How does a small protein grip a surface where greasy side chains sit right beside charged ones? That is the problem posed by this site on bacterial aspartate 1-decarboxylase. The target offers hydrophobic groups at V31 and along a strand from L114 to I117, bordered by the charges of D34, R104 and E113 and by a loop at A64 and G65.

The target sequence: MQRTLLGGKIHRATVTQADLHYVGSITIDKVLMDAADLVEGEQVQVVDIDNGARLVTYVIEGPAGSGVIGINGAAARLISVGDLVIIMSFRQVEESERASWAPRVAHVNERNELVAIGADPSEPVPGADDQVSSKVLVH

The starting binder, a 67-residue miniprotein: GRPMTAQEILDALTEEQREQMLQAAKDDDFYAFAKVVLEVEPGSVAAEVFRDLWKEIKAEVEEEEAQ

Here is the predicted structure of the unmutated complex.
């Protein structure tokens, strides 16, 4: 039996480009793709933190080191330059491998610079005052 | 604080961190490489610094293997 589990995640990336005229996709700096174990053509979900929009698209490799996060196509009507997004890939993982499965989470700052890489998808970005770990118990 | 340059990160590596970085390059494991870089520079590291460091470390591995 397979489960759909979080694979790669880029947390709180800043959108640097949005263009209606490109084919629907998301362009991601190759360094950020590698940090989050994303590959060109891979299906991702994109959540816009600023407005709650959620979409499904595929990844186009962007220039390594550019910091690019480009929203291409009709999604550019929903997601604007400067918005914060969460980019997530999900993988089919065999039940026998589930216990050893670890997602690859890349945390970035407002300039799309890497600040942390970890396997815990519930942890907030270091220094992000507007987030709390989903594992924090308050009772 | 100001972020470290690629050269400053290379100069700051411990012997163990350098071995880890070289092993990550041999394994083509960018994730393991990036973890070492972020241990050396606990703040933020620009994507262009990761690109330049990765390129340099991969070249070093290829040079060693050619000998």
């Amino acid at each position: 039996m397979q489960r759909t589990l979080l694979g790669g995640k880029i947390h709180r990336a800043t959108v640097t480009q949005a263009d209606l005229h490109y084919v629907g996709s998301i362009t991601i700096d190759k360094v950020l793709m590698d940090a989050a174990d994303l590959v060109e053509g891979e299906q991702v979900q994109v959540v816009d933190i600023d407005n709650g929009a959620r979409l499904v698209t595929y990844v186009i490799e962007g220039p390594a080191g550019s910091g690019v996060i480009g929203i291409n196509g009709a999604a550019a009507r929903l997601i604007s330059v400067g918005d914060l997004v969460i980019i997530m890939s999900f993988r089919q993982v065999e039940e026998s491998e589930r216990a050893s499965w670890a997602p690859r989470v890349a945390h970035v700052n407002e300039r799309n610079e890497l600040v942390a890489i970890g396997a815990d998808p519930s942890e907030p970005v270091p220094g992000a005052d507007d987030q709390v770990s989903s594992k924090v118990l308050v009772h | 604080g100001r972020p470290m340059t690629a050269q400053e990160i290379l100069d700051a590596l411990t012997e163990e961190q350098r071995e880890q970085m070289l092993q990550a390059a041999k394994d083509d494991d960018f994730y393991a490489f990036a973890k070492v870089v972020l241990e050396v520079e606990p703040g933020s590291v620009a994507a262009e610094v990761f690109r330049d460091l990765w390129k340099e470390i991969k070249a070093e591995v290829e040079e060693e293997e050619a000998q």

The binder meets this surface with its third and fourth helices and the loop between them. All structures and binding effects here are computed predictions, and none has been measured. Each round applies mutations to the incumbent, the best design so far. Residue numbers refer to the binder unless assigned to the target.

Does L38Y+S44G+V45I+A47E compromise binding? L38 lies against target V115, A116 and I117, S44 hydrogen-bonds to target N109 and E113, V45 pairs backbones with target L114, and A47 touches target V31 and G65. Yes, predicted binding falls sharply, and no reliable pose emerges. A bulky ring at 38 or a charge at 47 could be responsible.

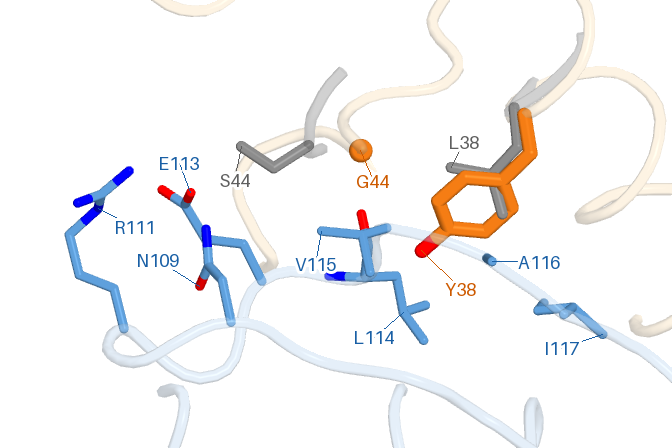
L38Y and S44G overlaid on the earlier pose near target N109 and E113 to I117, with old side chains gray, new ones orange and target residues blue. Only one of the repeated predictions is pictured each time, with dashes for its possible hydrogen bonds; some don't hold up in repeat predictions, and the text doesn't count them.

Will D29E+V45I+E48Y+R51L improve, impair or maintain binding? Binder D29 forms a salt bridge with target R104, and V45 holds the backbone pairing. On helix 4, E48 touches target G65 and R51 hydrogen-bonds to the backbone of target A64. It is predicted to impair binding severely. The pose is uncertain, and leucine's inability to supply that hydrogen bond is only one possible cause.

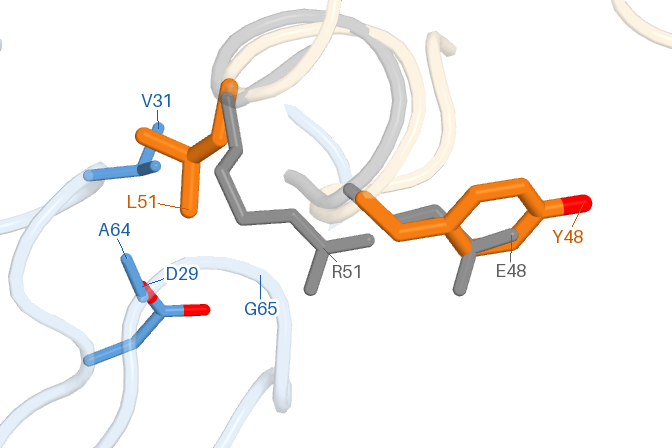
R51L and E48Y overlaid on the earlier pose near target V31, A64 and G65.

Does L38A, on its own, raise binding? This helix 3 leucine spans target V115 to I117. It doesn't; predicted binding drops steeply, with no dependable pose. Alanine is probably too short to cover the hydrophobic strand.

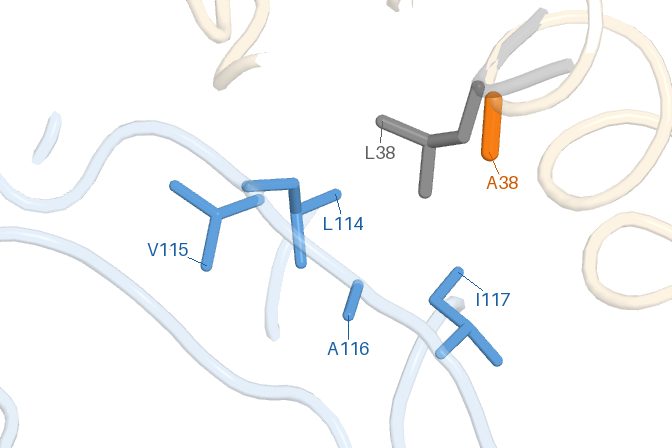
L38A overlaid on the earlier pose beside target L114 to I117.

Does Y31L+V45I+A46L+R51S improve recognition of the target? Y31, on helix 3, rests against target R104 and I117 and hydrogen-bonds to the backbone of target G118. V45 and R51 also bond to target backbone, while A46 grazes target E113. No, modelled recognition is much worse, and the binder has no clear placement. Losing a ring and two side-chain hydrogen bonds may contribute.

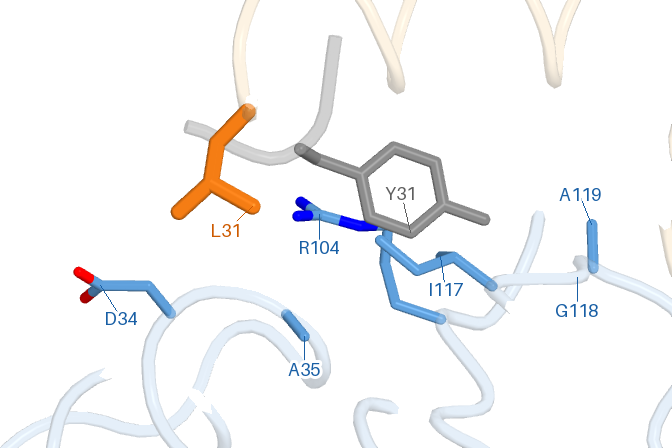
Y31L near target R104, I117 and G118.

Suppose someone claims that F50Y makes a better binder. F50, on helix 4, contacts target V31 and L114. Should we agree? No, it is predicted to bind far worse, without a trustworthy pose. The added hydroxyl may be crowded or stranded among nonpolar neighbors.

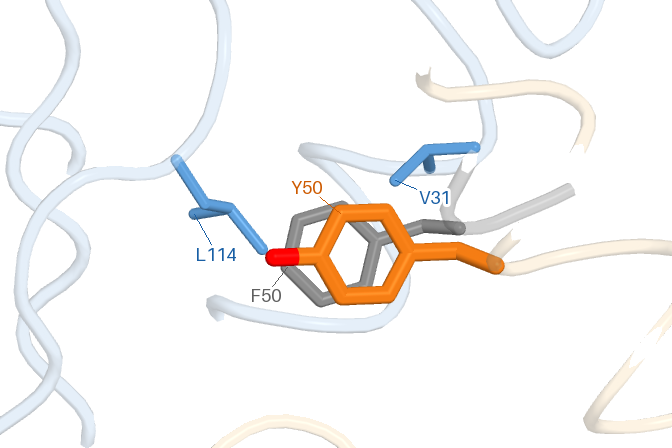
F50Y beside target V31 and L114.

Does Y31F+K35E+V37T+V49T weaken binding? Y31 sits against target R104, I117 and G118, and K35 touches target I117, while neither valine makes steady contact. No, predicted binding roughly matches the incumbent, which stays. F31 keeps the same three neighbors without the hydrogen bond, E35 still touches target I117, and the threonines remain out of contact. S44 also loses its bond to target N109. The ring at 31 seems to matter more than its hydroxyl.

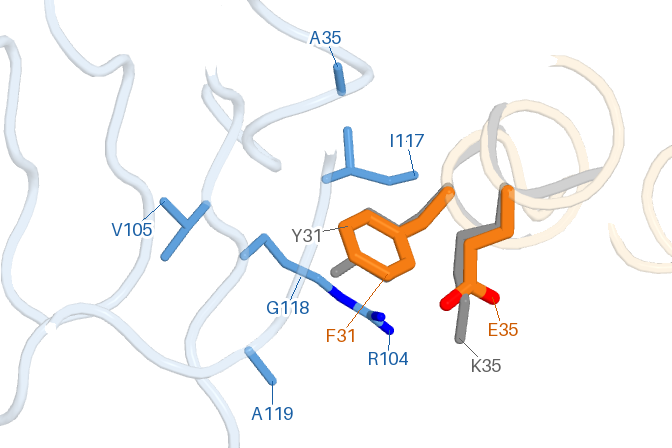
Y31F and K35E near target R104, I117 and G118.

What would you expect from Y31P+V45S+A47G+F50V? It replaces the ring beside target R104, the loop residue paired with target L114, and two contacts with target V31. Predicted binding suffers heavily, and no convincing pose is found. Proline and glycine can both destabilize helices, so the binder's own shape may be affected.

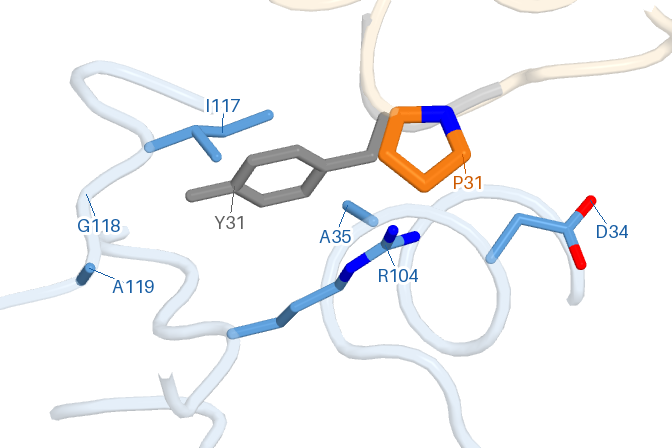
Y31P overlaid on the earlier pose near target R104, I117 and G118.

Does F30Y+S44E+A47D+E48R strengthen binding? F30, on helix 3, covers target V31, D34 and A35. S44 bonds to target N109 and E113, and A47 and E48 touch target G65. It doesn't; predicted binding is much weaker and the pose unresolved. New negative charges near target E113 and V31 are plausible culprits.

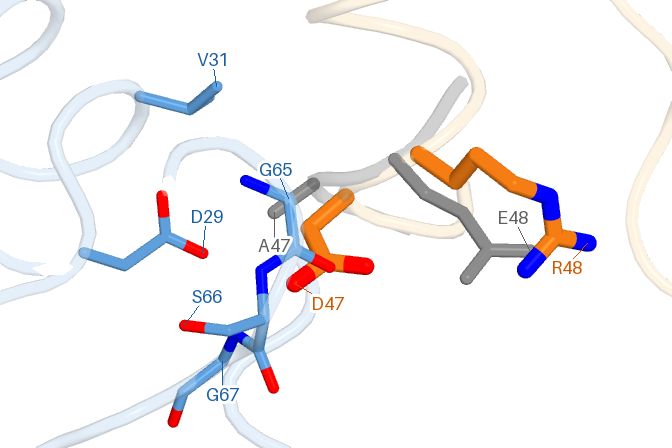
A47D and E48R overlaid on the earlier pose near target D29, V31 and G65.

Does A46Y confer better recognition? This loop alanine only brushes target E113. No, predicted recognition worsens greatly, leaving no credible pose. So slight a contact doesn't explain the loss, though the loop may lack room for a ring.

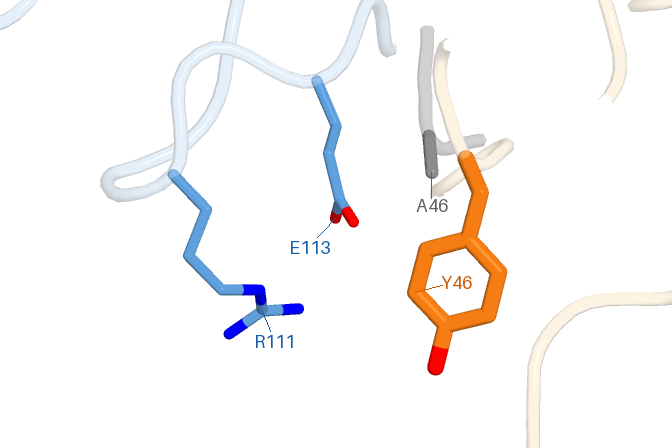
A46Y near target R111 and E113.

Is it fair to claim that S44G beats the incumbent? The serine hydrogen-bonds to target N109 and E113. No, the two are about equal in predicted binding, and the incumbent stays. Glycine only skims target E113, L114 and V115, so the serine's bonds appear dispensable. S44G alone is therefore unlikely to explain the first round.

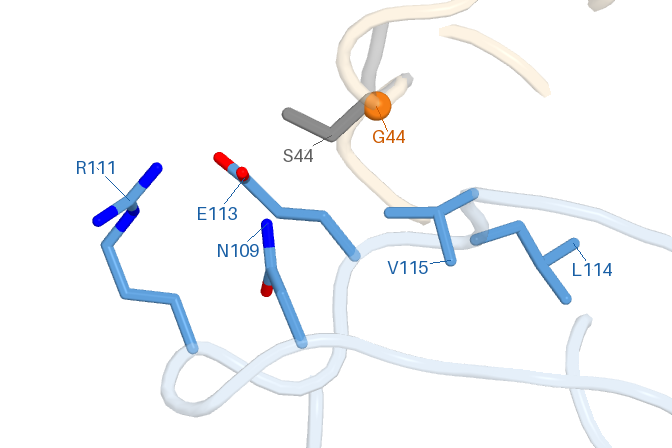
S44G near target N109 and E113 to V115.

Does F30Y+Y31L+S44M+A46G harm binding? F30 and Y31 together cover target V31, D34, A35, R104 and I117, while S44 and A46 sit by target E113. Yes, the predicted loss is large, with no settled pose. F30Y and Y31L have each appeared in an earlier losing combination, but neither is tested alone.

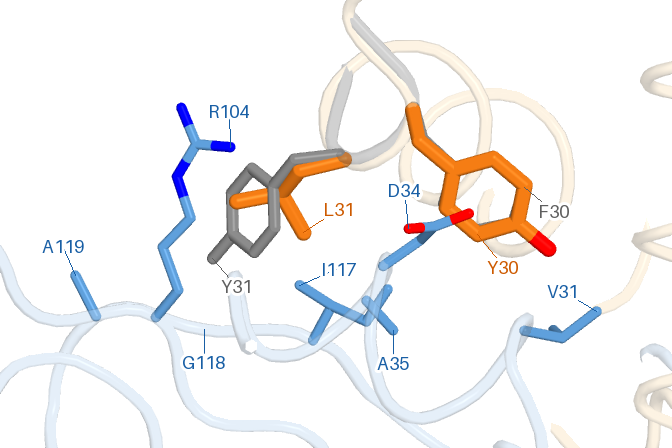
Y31L and F30Y overlaid on the earlier pose near target V31, D34, A35, R104 and I117.

Will G43I+S44T+F50E+R51L help, hurt or change nothing? G43 lightly touches target L114 and V115 from the loop, and S44 bonds to target N109 and E113. F50 contacts target V31 and L114, and R51 bonds to target A64. It is expected to hurt a great deal, and the pose is unreliable. Among several suspects, glutamate at 50 would put a charge against hydrophobic side chains.

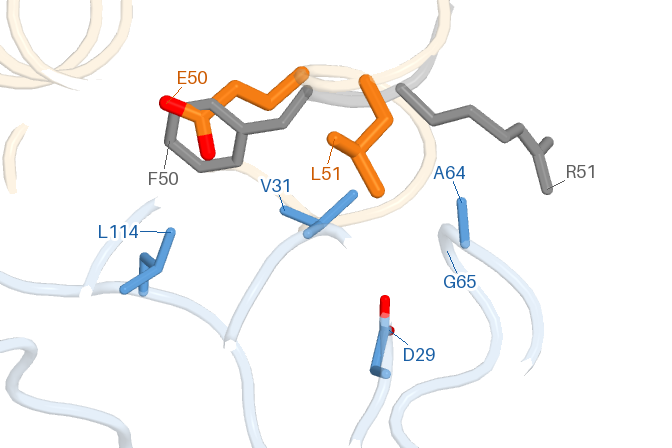
R51L and F50E overlaid on the earlier pose near target V31, A64, G65 and L114.

Does Y31H+S44L+A47E+R51K raise binding? Y31 leans on target R104 and I117, S44 on target E113, A47 on target V31, and R51 on target A64. It doesn't; predicted binding is far lower, with no firm placement. Every acidic residue tried at 47 has accompanied a large loss, though always alongside other mutations.

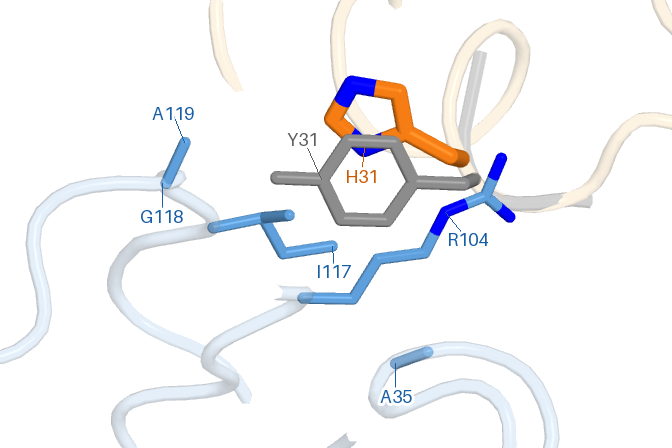
Y31H overlaid on the earlier pose near target R104, I117 and G118.

Does Y31W improve recognition? The tyrosine sits among target R104, I117 and G118. No, modelled recognition deteriorates badly and the pose becomes uncertain. Since phenylalanine was tolerated here, the likelier problem is tryptophan's larger shape, rather than the missing hydroxyl.

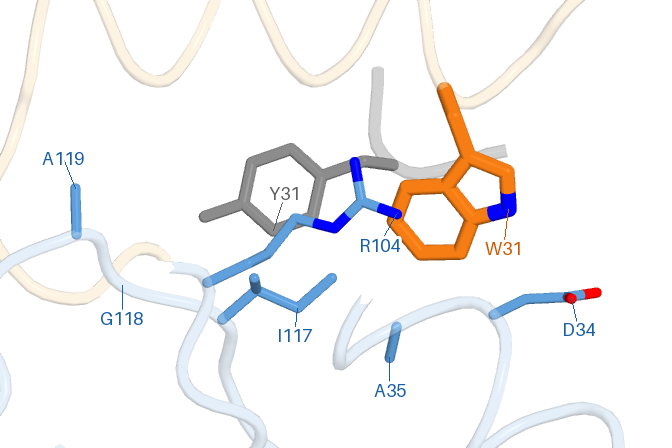
Y31W near target R104, I117 and G118.

Would you agree that L38V makes a better binder? The leucine contacts target V115, A116 and I117. No, the variant is predicted to bind far worse. Valine touches only target I117. As with alanine, being nonpolar seems insufficient without leucine's reach.

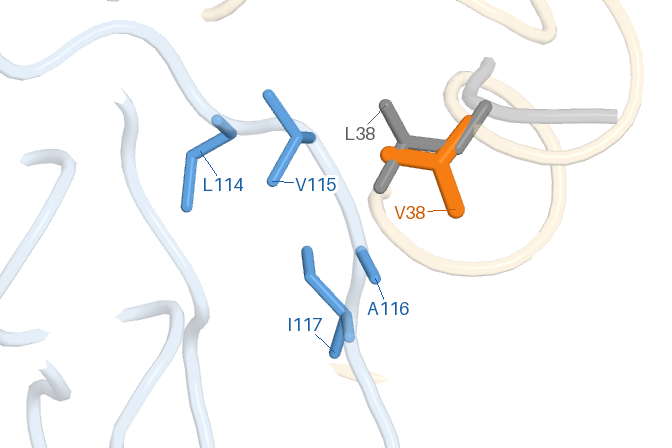
L38V beside target L114 to I117.

Does A47L compromise binding? This helix 4 alanine touches target V31 and G65. No, it is a large predicted improvement and becomes the incumbent. Leucine keeps both contacts and adds target D29, L32, N112, E113 and L114. It appears to fill a partly hydrophobic hollow that alanine left open.

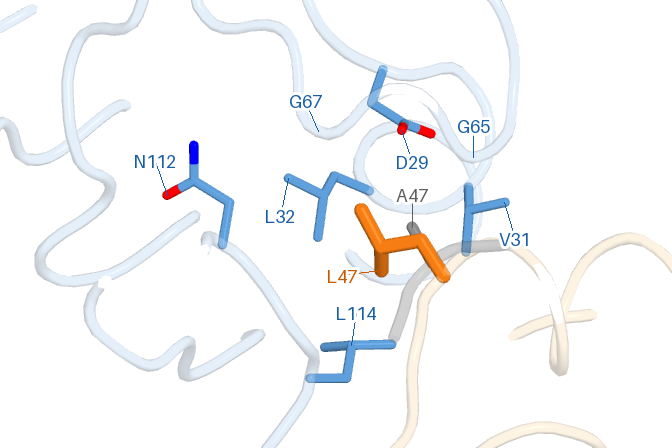
A47L among target D29, V31, L32, G65, N112 and L114.

With L47 in place, will Q20R+F30V+Y31F+F50L improve, impair or maintain binding? Q20, on helix 2, has no steady contact. F30 covers target V31, D34 and A35, Y31 meets target R104, I117 and G118, and F50 touches target V31 and L114. Predicted binding improves, and all four mutations carry forward.

R20 stays out of contact, V30 retains target D34 and A35, and L50 retains target V31. F31 gives up its hydrogen bond but adds target A35. Elsewhere, L38 gains target L114 and R51 gains target V31, while L47 loses target N112, E113 and L114. Smaller side chains may let the helices settle differently, but no single mutation can take the credit.

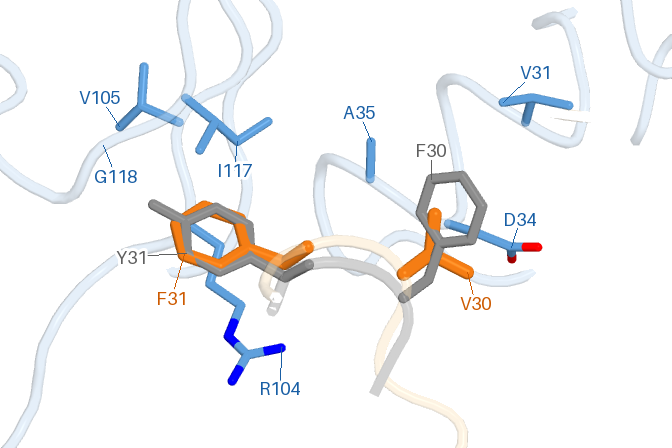
Y31F and F30V near target V31, D34, A35, R104, I117 and G118.

Does D29Q+V30L+L38M+G43I raise binding? Binder D29 pairs with target R104, V30 touches target D34 and A35, L38 spans target L114 to I117, and G43 grazes target L114 and V115. It doesn't; predicted binding plunges and no dependable pose remains. The lost salt bridge, altered packing at 38 or a stiffer loop could each contribute.

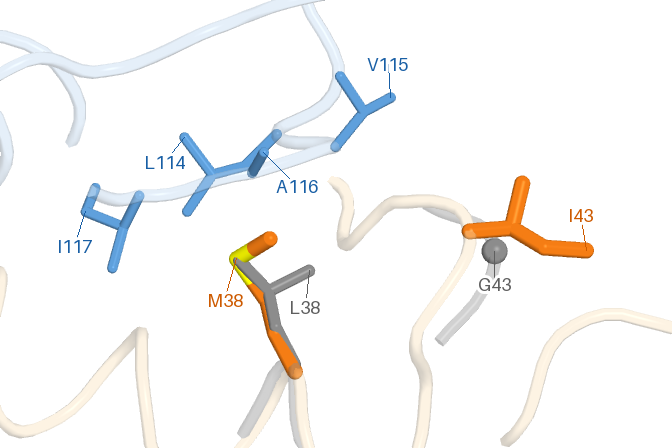
L38M and G43I overlaid on the earlier pose beside target L114 to I117.

The best design is thus Q20R+F30V+Y31F+A47L+F50L, with a confidently modelled interface and far better predicted binding than the start.

Its sequence: GRPMTAQEILDALTEEQRERMLQAAKDDDVFAFAKVVLEVEPGSVALEVLRDLWKEIKAEVEEEEAQ

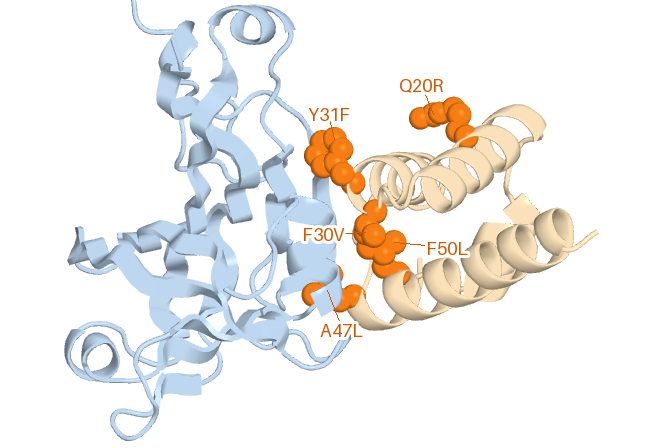
The final complex, with the target pale blue, the binder pale orange and the changed side chains as orange spheres.

For this target, the predictions favor nonpolar side chains of well-matched size. The clearest cases are leucine at 38, lying along target L114 to I117, and leucine at 47, reaching target V31, L32 and G65. Position 31 suits phenylalanine or tyrosine against target R104 and I117. Valine at 30 and leucine at 50 serve well, at least within the final combination.

The best design also keeps the salt bridge from binder D29 to target R104, the backbone pairing of V45 with target L114, and the bond from R51 to target A64, although none is tested alone. The hydroxyls at 31 and 44 look optional. The predictions argue against shortening L38, and against tryptophan at 31 or tyrosine at 46 or 50. More tentatively, they discourage acidic residues at 47 and 50, beside the target's hydrophobic patch.